A phenylalanine, with a cysteine two residues along the same strand, lies at the heart of this site on a bacterial DUF3846 domain-containing protein. Acidic side chains border the pair, and the binder facing them was a nanobody of 117 residues.

Target sequence: MENENMIRVLKIEPGKMPYVKEIQNDLEGIQAEVEGLFECVYLENNCIAVVNEEGKINGMELNRRIGNDIIAGPFFICGDSEDGEFVSLTDKQAGMFTKDFNEIPVFTGKEPEAQPRMSFIGFKL

Starting nanobody: QVQLVESGGGLVQAGGSLRLSCAASGITRPPRYMAWYRQDPGKQRALVARIWNRALIQYDDSVKGRFTISRDNAKNTVHLQMNSLKPEDTAVYYCNAQLRGTNDEYWGQGTQVTVSS

Predicted structure:
Amino acid sequence: MENENMIRVLKIEPGKMPYVKEIQNDLEGIQAEVEGLFECVYLENNCIAVVNEEGKINGMELNRRIGNDIIAGPFFICGDSEDGEFVSLTDKQAGMFTKDFNEIPVFTGKEPEAQPRMSFIGFKL
Amino acid sequence: QVQLVESGGGLVQAGGSLRLSCAASGITRPPRYMAWYRQDPGKQRALVARIWNRALIQYDDSVKGRFTISRDNAKNTVHLQMNSLKPEDTAVYYCNAQLRGTNDEYWGQGTQVTVSS
């Protein structure tokens, strides 16, 4: 009974409305969805956005704002379990985030948040 | 107060092995992920390995097949087993963790690994 390890996520692509899809919940599947190495941004209610870690550095299309940042490239939203696993969204969660991200923003490319962050810090915070 | 404390660094001959350990304290539940980064003088920190869970592990290409990352959520520890060490592996290695429920990340103080030829 090995799981196909599929999870139901909300996929958000630049210039497109959000949509629900199932993805493979393994390294290959996740990296394919965000088109590279990924990192997580906490949203709310135990949900996370899984985004391309280097999207702005790699010049990907600007997609959506999350908090004080602009995300470049495709990303998805999923649940975050207590065990550190990515898990499926409930229908309620998918509906809520669809509403949050349904408006497709227009970016100038001059926003401060559109610039790659300096990742060299070399010390404890 | 969240703290990450590394141990296990040191001097080793090429071809040898080391096991790095990092313990997280001051947290109430396991971090979302734990990771090891390395830093060469004058360069940005670079990911060596990151472990989310047993099935979701990321490695830098230069260490695949030689290094193994593992974590023990009950003890909030992460380990890096470093085999077949090369002089190029010489660097300061930093433990890193991202907490759940926030976007907070924490870093250890670093541990020196030196591989002599």

All structures and effects described here came from computation, and none was checked by experiment. Residues are numbered sequentially along each chain, without an antibody numbering scheme. Each trial was made on, and compared with, the incumbent, the best design up to that point.

Trial 1 combined R32W in CDR1 with W52A in CDR2. R32 had rested on target C40 and formed a salt bridge with target D80, while W52 had covered target F38, C40 and F86. The pair was predicted to impair binding. The complex could no longer be modelled with confidence, so the loss of a charge pair and of an aromatic surface could not be weighed separately.

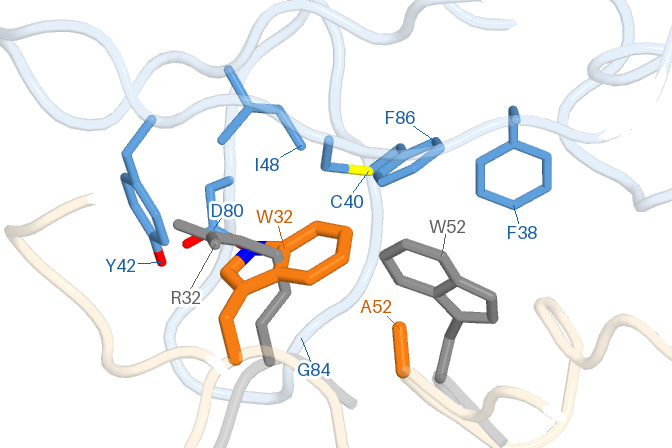
R32W and W52A near target F38, C40, D80 and F86, with old side chains in gray, new ones in orange and target residues in blue. In every panel, a dashed line is a polar contact in that particular model; the text follows the consensus of the predictions, so the two can differ.

Trial 2 made R100P in CDR3, where the arginine had lain against target E82 and hydrogen-bonded to the backbone of S81 and E82. Predicted binding was about the same, and the incumbent stayed. Proline met target G84 in a shifted pose. New binder contacts with target E82 and D83 may have offset the lost hydrogen bonds and the loosened packing of binder L56.

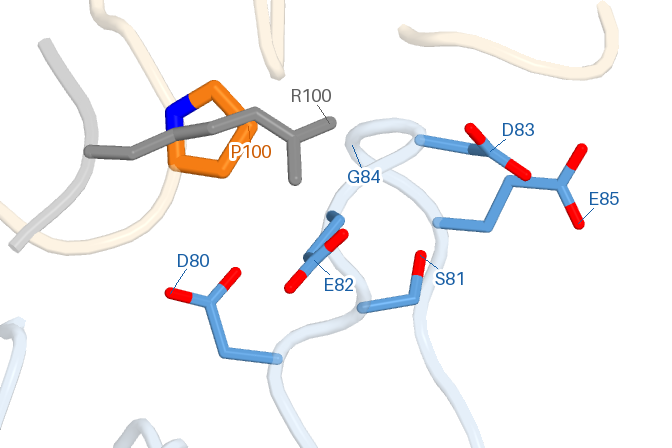
R100P beside target S81, E82 and G84.

Trial 3 paired W52F with E105K in CDR3. The tryptophan had packed against target F38, C40 and F86, and the glutamate had lacked a lasting contact. Computed binding went up, and both mutations were carried forward. F52 kept all three partners, K105 formed a salt bridge with target E39, and binder Y33 gained a hydrogen bond to E39 too. A positive charge plausibly suited this acidic neighborhood, though neither mutation was tested alone.

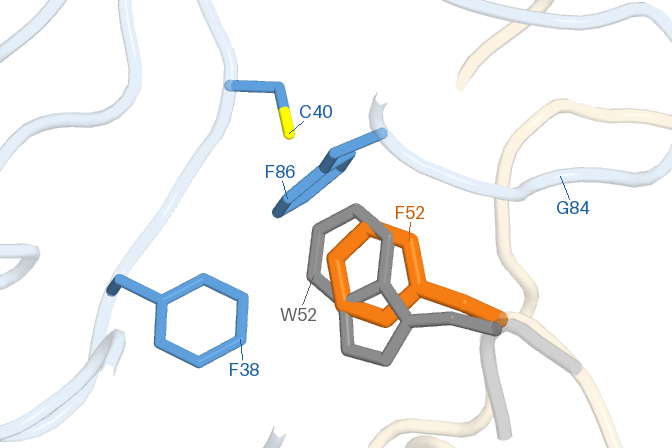
W52F against target F38, C40 and F86.

In trial 4, N103A replaced a CDR3 asparagine that had packed on target V41 and Y42 and hydrogen-bonded to the Y42 backbone. The predicted effect was strongly negative. Alanine only grazed Y42, and the bond from binder Y33 to target E39 disappeared. A methyl group offers little reach and no hydrogen bond, which probably left the loop poorly anchored to the strand.

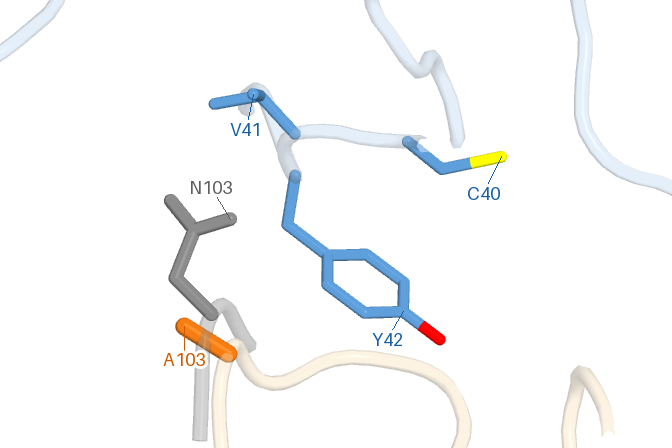
N103A next to target V41 and Y42.

Trial 5 introduced R32Y, exchanging the arginine that touched target C40 and paired with D80. This was expected to reduce affinity. Tyrosine lay against target Y42, I48 and D80, but the added packing apparently could not replace the salt bridge.

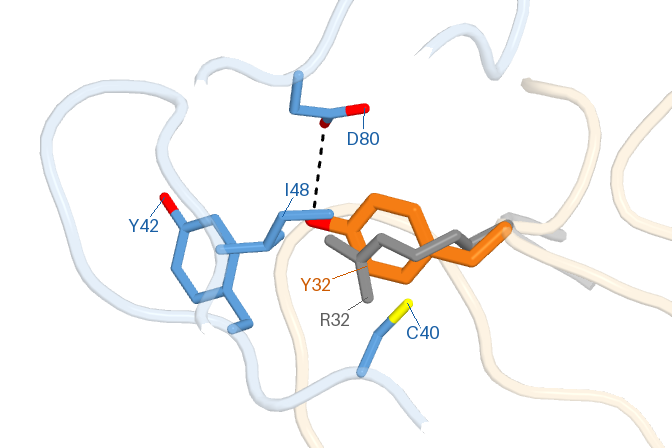
R32Y among target C40, Y42, I48 and D80.

Trial 6 made R54N at a CDR2 position with no consistent target contact. Predicted binding was stronger, and this design became the incumbent. N54 settled against target E85, while binder N53 bonded to the backbone of target D83 and binder L56 traded target I30 for D26. The shorter side chain may have let the loop seat differently, a benefit that charge alone would not have suggested.

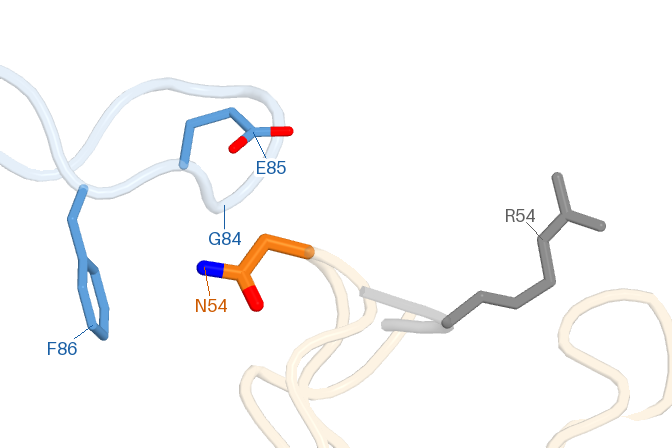
R54N near target G84, E85 and F86, with the old binder laid onto the new pose.

In trial 7, R100S shortened the arginine that packed on target E82 and bonded to its backbone. Computed binding went down. Serine preserved the hydrogen bond but lost the packing. Since proline had been tolerated in an earlier background, arginine did not seem indispensable; serine may simply have lacked the compensation that came with proline's shifted pose.

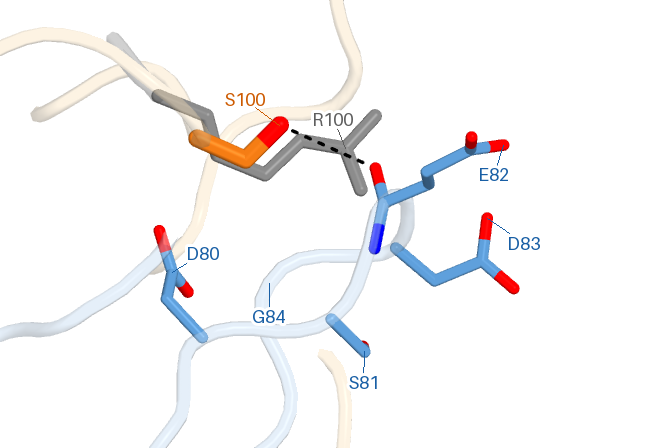
R100S beside target S81, E82 and D83.

Trial 8 joined R32D to G101L in CDR3. R32 had contacted target C40 and D80, and G101 had scarcely reached target Y42. Together they were predicted to impair binding. The nanobody took a different pose, with D32 hydrogen-bonded to target Y42 and L101 on target F38. Placing a negative charge near D80 was a likely liability, although the leucine may have contributed.

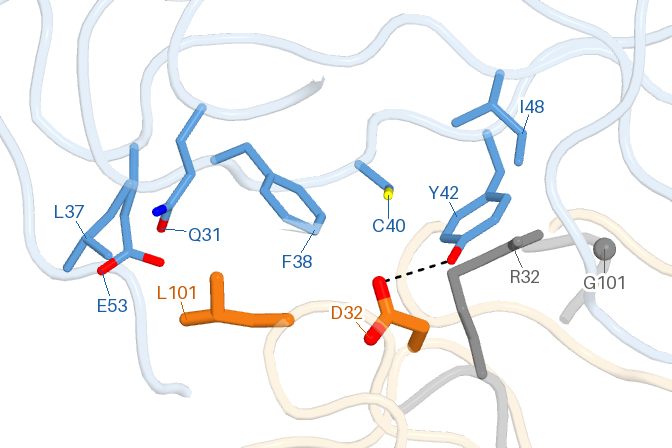
R32D and G101L with target F38, C40 and Y42.

Trial 9 made two conservative mutations, L56I in CDR2 and T102S in CDR3. L56 had rested on target D26, and T102 had brushed target Y42. The predicted effect was neutral, and neither was kept. I56 added target L27 and S102 remained marginal, suggesting that these positions tolerated small changes of shape.

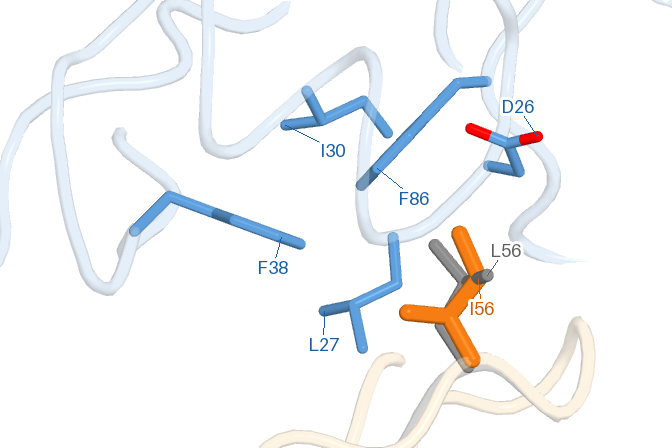
L56I near target D26, L27 and I30.

Trial 10 combined F52Y with N103R. F52 had covered target F38, C40 and F86, and N103 had held target V41 and Y42. Predicted binding was much weaker. Both replacements retained those contacts, including the bond to the Y42 backbone, so their immediate partners did not explain the loss. The pose shifted, however, and CDR2 let go of target D26, D83 and E85, perhaps because one or both larger side chains needed room.

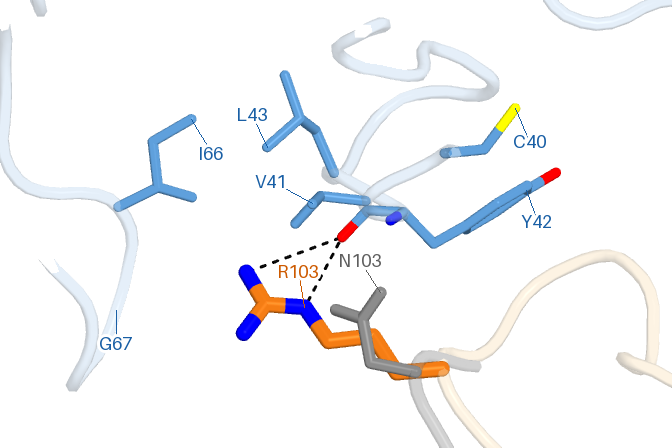
N103R alongside target C40, V41 and Y42.

Trial 11 tested R32F, again at the arginine on target C40 and D80. The mutation was expected to reduce affinity. Phenylalanine packed against target C40, Y42 and F86, but the salt bridge was gone, as was the bond from binder Q98 to the target C40 backbone. As with tyrosine, a ring seemed a poor exchange for the charge.

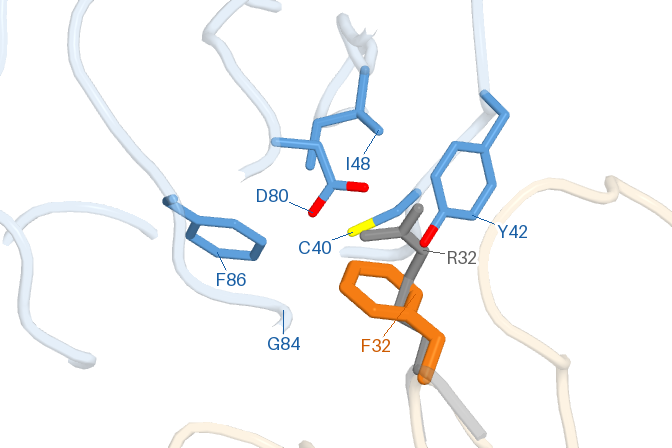
R32F among target C40, Y42, D80 and F86.

Trial 12 brought together Q58L in CDR2 and G101W. Q58 had packed on target L37 and F38 and bonded to the F38 backbone, whereas G101 had barely met target Y42. The predicted effect was negative. L58 touched target L27 and F38 without the hydrogen bond, W101 spread over target Y42, N46 and E82, and CDR2 lost target D83 and E85. Either the missing amide or the added bulk could have been responsible.

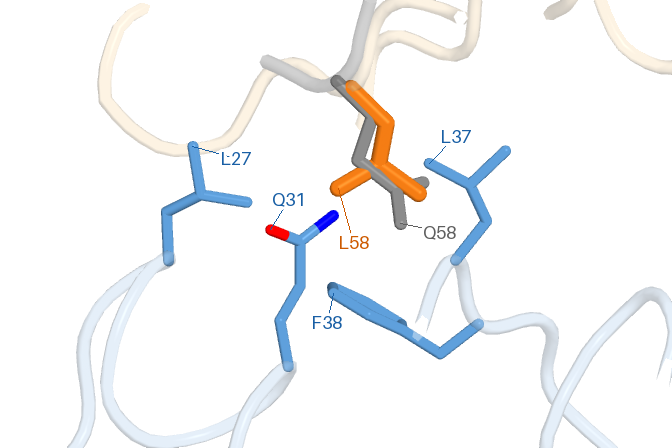
Q58L near target L27, L37 and F38.

Trial 13 made Y33S in CDR1 and Q98A in CDR3. Y33 by then had no stable target contact, and Q98 bonded to the backbone of target C40. The pair was predicted to improve binding and entered the incumbent. Neither new residue held the target, but framework L47 gained target E53 and framework W107 gained target F123. Trimming the side chains may have allowed a closer framework approach, with neither mutation's share known.

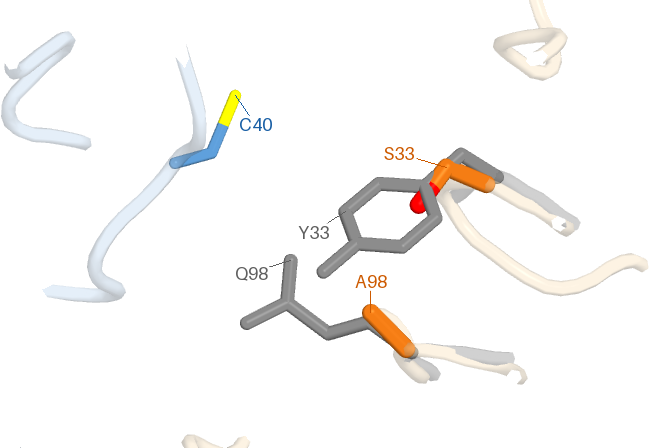
Q98A and Y33S near target C40.

Trial 14 paired N103V with D104L in CDR3. N103 had gripped target V41 and Y42, and D104 had no regular partner. Computed binding went down. V103 only skimmed the strand and lost the backbone bond, while L104 barely reached target F123. The result was consistent with the alanine trial, though the leucine's effect was not isolated.

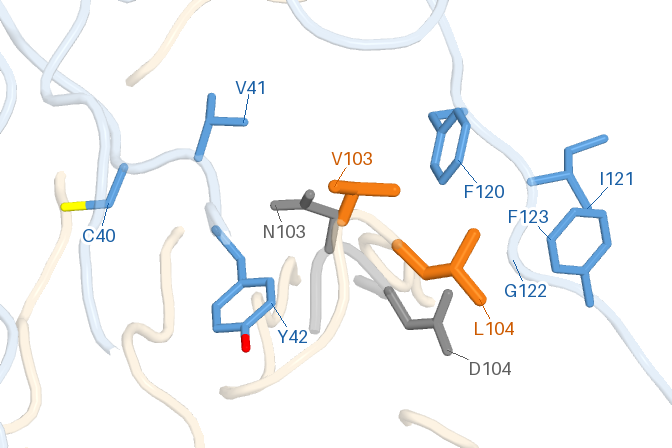
N103V and D104L with target V41, Y42 and F123.

Trial 15 combined D104Y with K105R. D104 had been free of steady contacts, and K105 now only brushed target E39 and G122. Predicted binding was essentially unchanged, so the incumbent stood. R105 bonded to the backbone of target C40 and Y104 lightly touched target I121 through K124, additions that evidently brought no net gain.

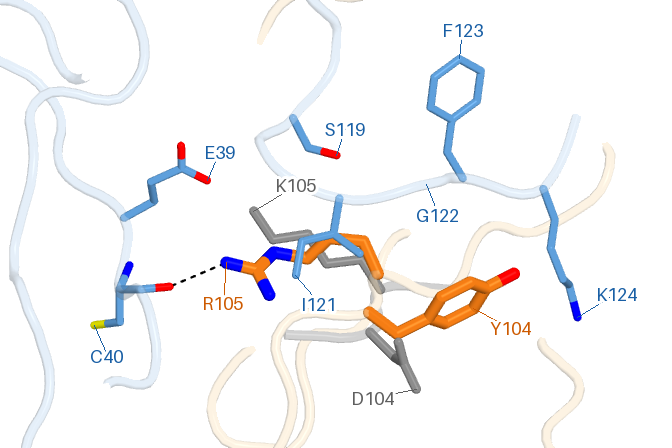
K105R and D104Y near target E39, C40 and F123.

The best design overall came from trial 13 and carried Y33S, W52F, R54N, Q98A and E105K. Its interface was modelled with confidence, and its predicted binding was far stronger than that of the starting nanobody.

Final nanobody: QVQLVESGGGLVQAGGSLRLSCAASGITRPPRSMAWYRQDPGKQRALVARIFNNALIQYDDSVKGRFTISRDNAKNTVHLQMNSLKPEDTAVYYCNAALRGTNDKYWGQGTQVTVSS

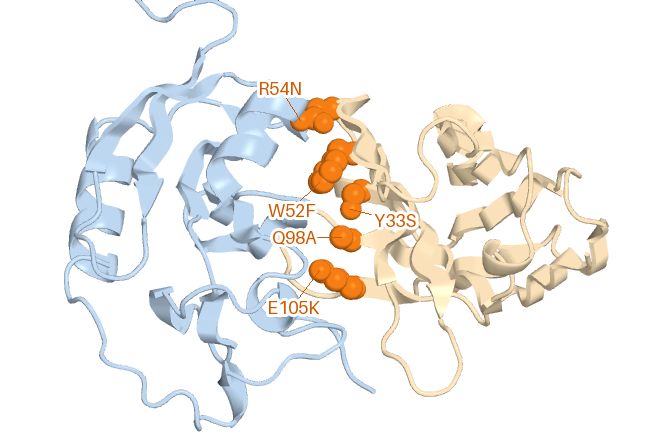
The final complex, with the target in pale blue, the binder in pale orange and side chains that differ from the start as orange spheres.

The predictions favored a binder with an aromatic ring on target F38 and well-placed polar groups around it. On the nanobody, that meant phenylalanine at 52, arginine at 32 to pair with target D80, and asparagine at 103 and glutamine at 58 to bond to the backbone of target Y42 and F38. Asparagine at 54 suited target E85, and arginine at 100 lay along target E82. Binder R50 and framework Y37 and L47 surrounded target E53, while framework Q44, R45 and W107 met the target's C-terminal segment, although none of these was mutated. Small residues at 33 and 98 and lysine at 105 were favored as parts of paired changes.

The predictions argued against aromatic or acidic residues at 32, serine at 100 and replacing N103, and less certainly against bulk at 101 or leucine at 58. Extra hydrophobic contact did not appear to repay the loss of a salt bridge to target D80 or a hydrogen bond to the target F38 backbone.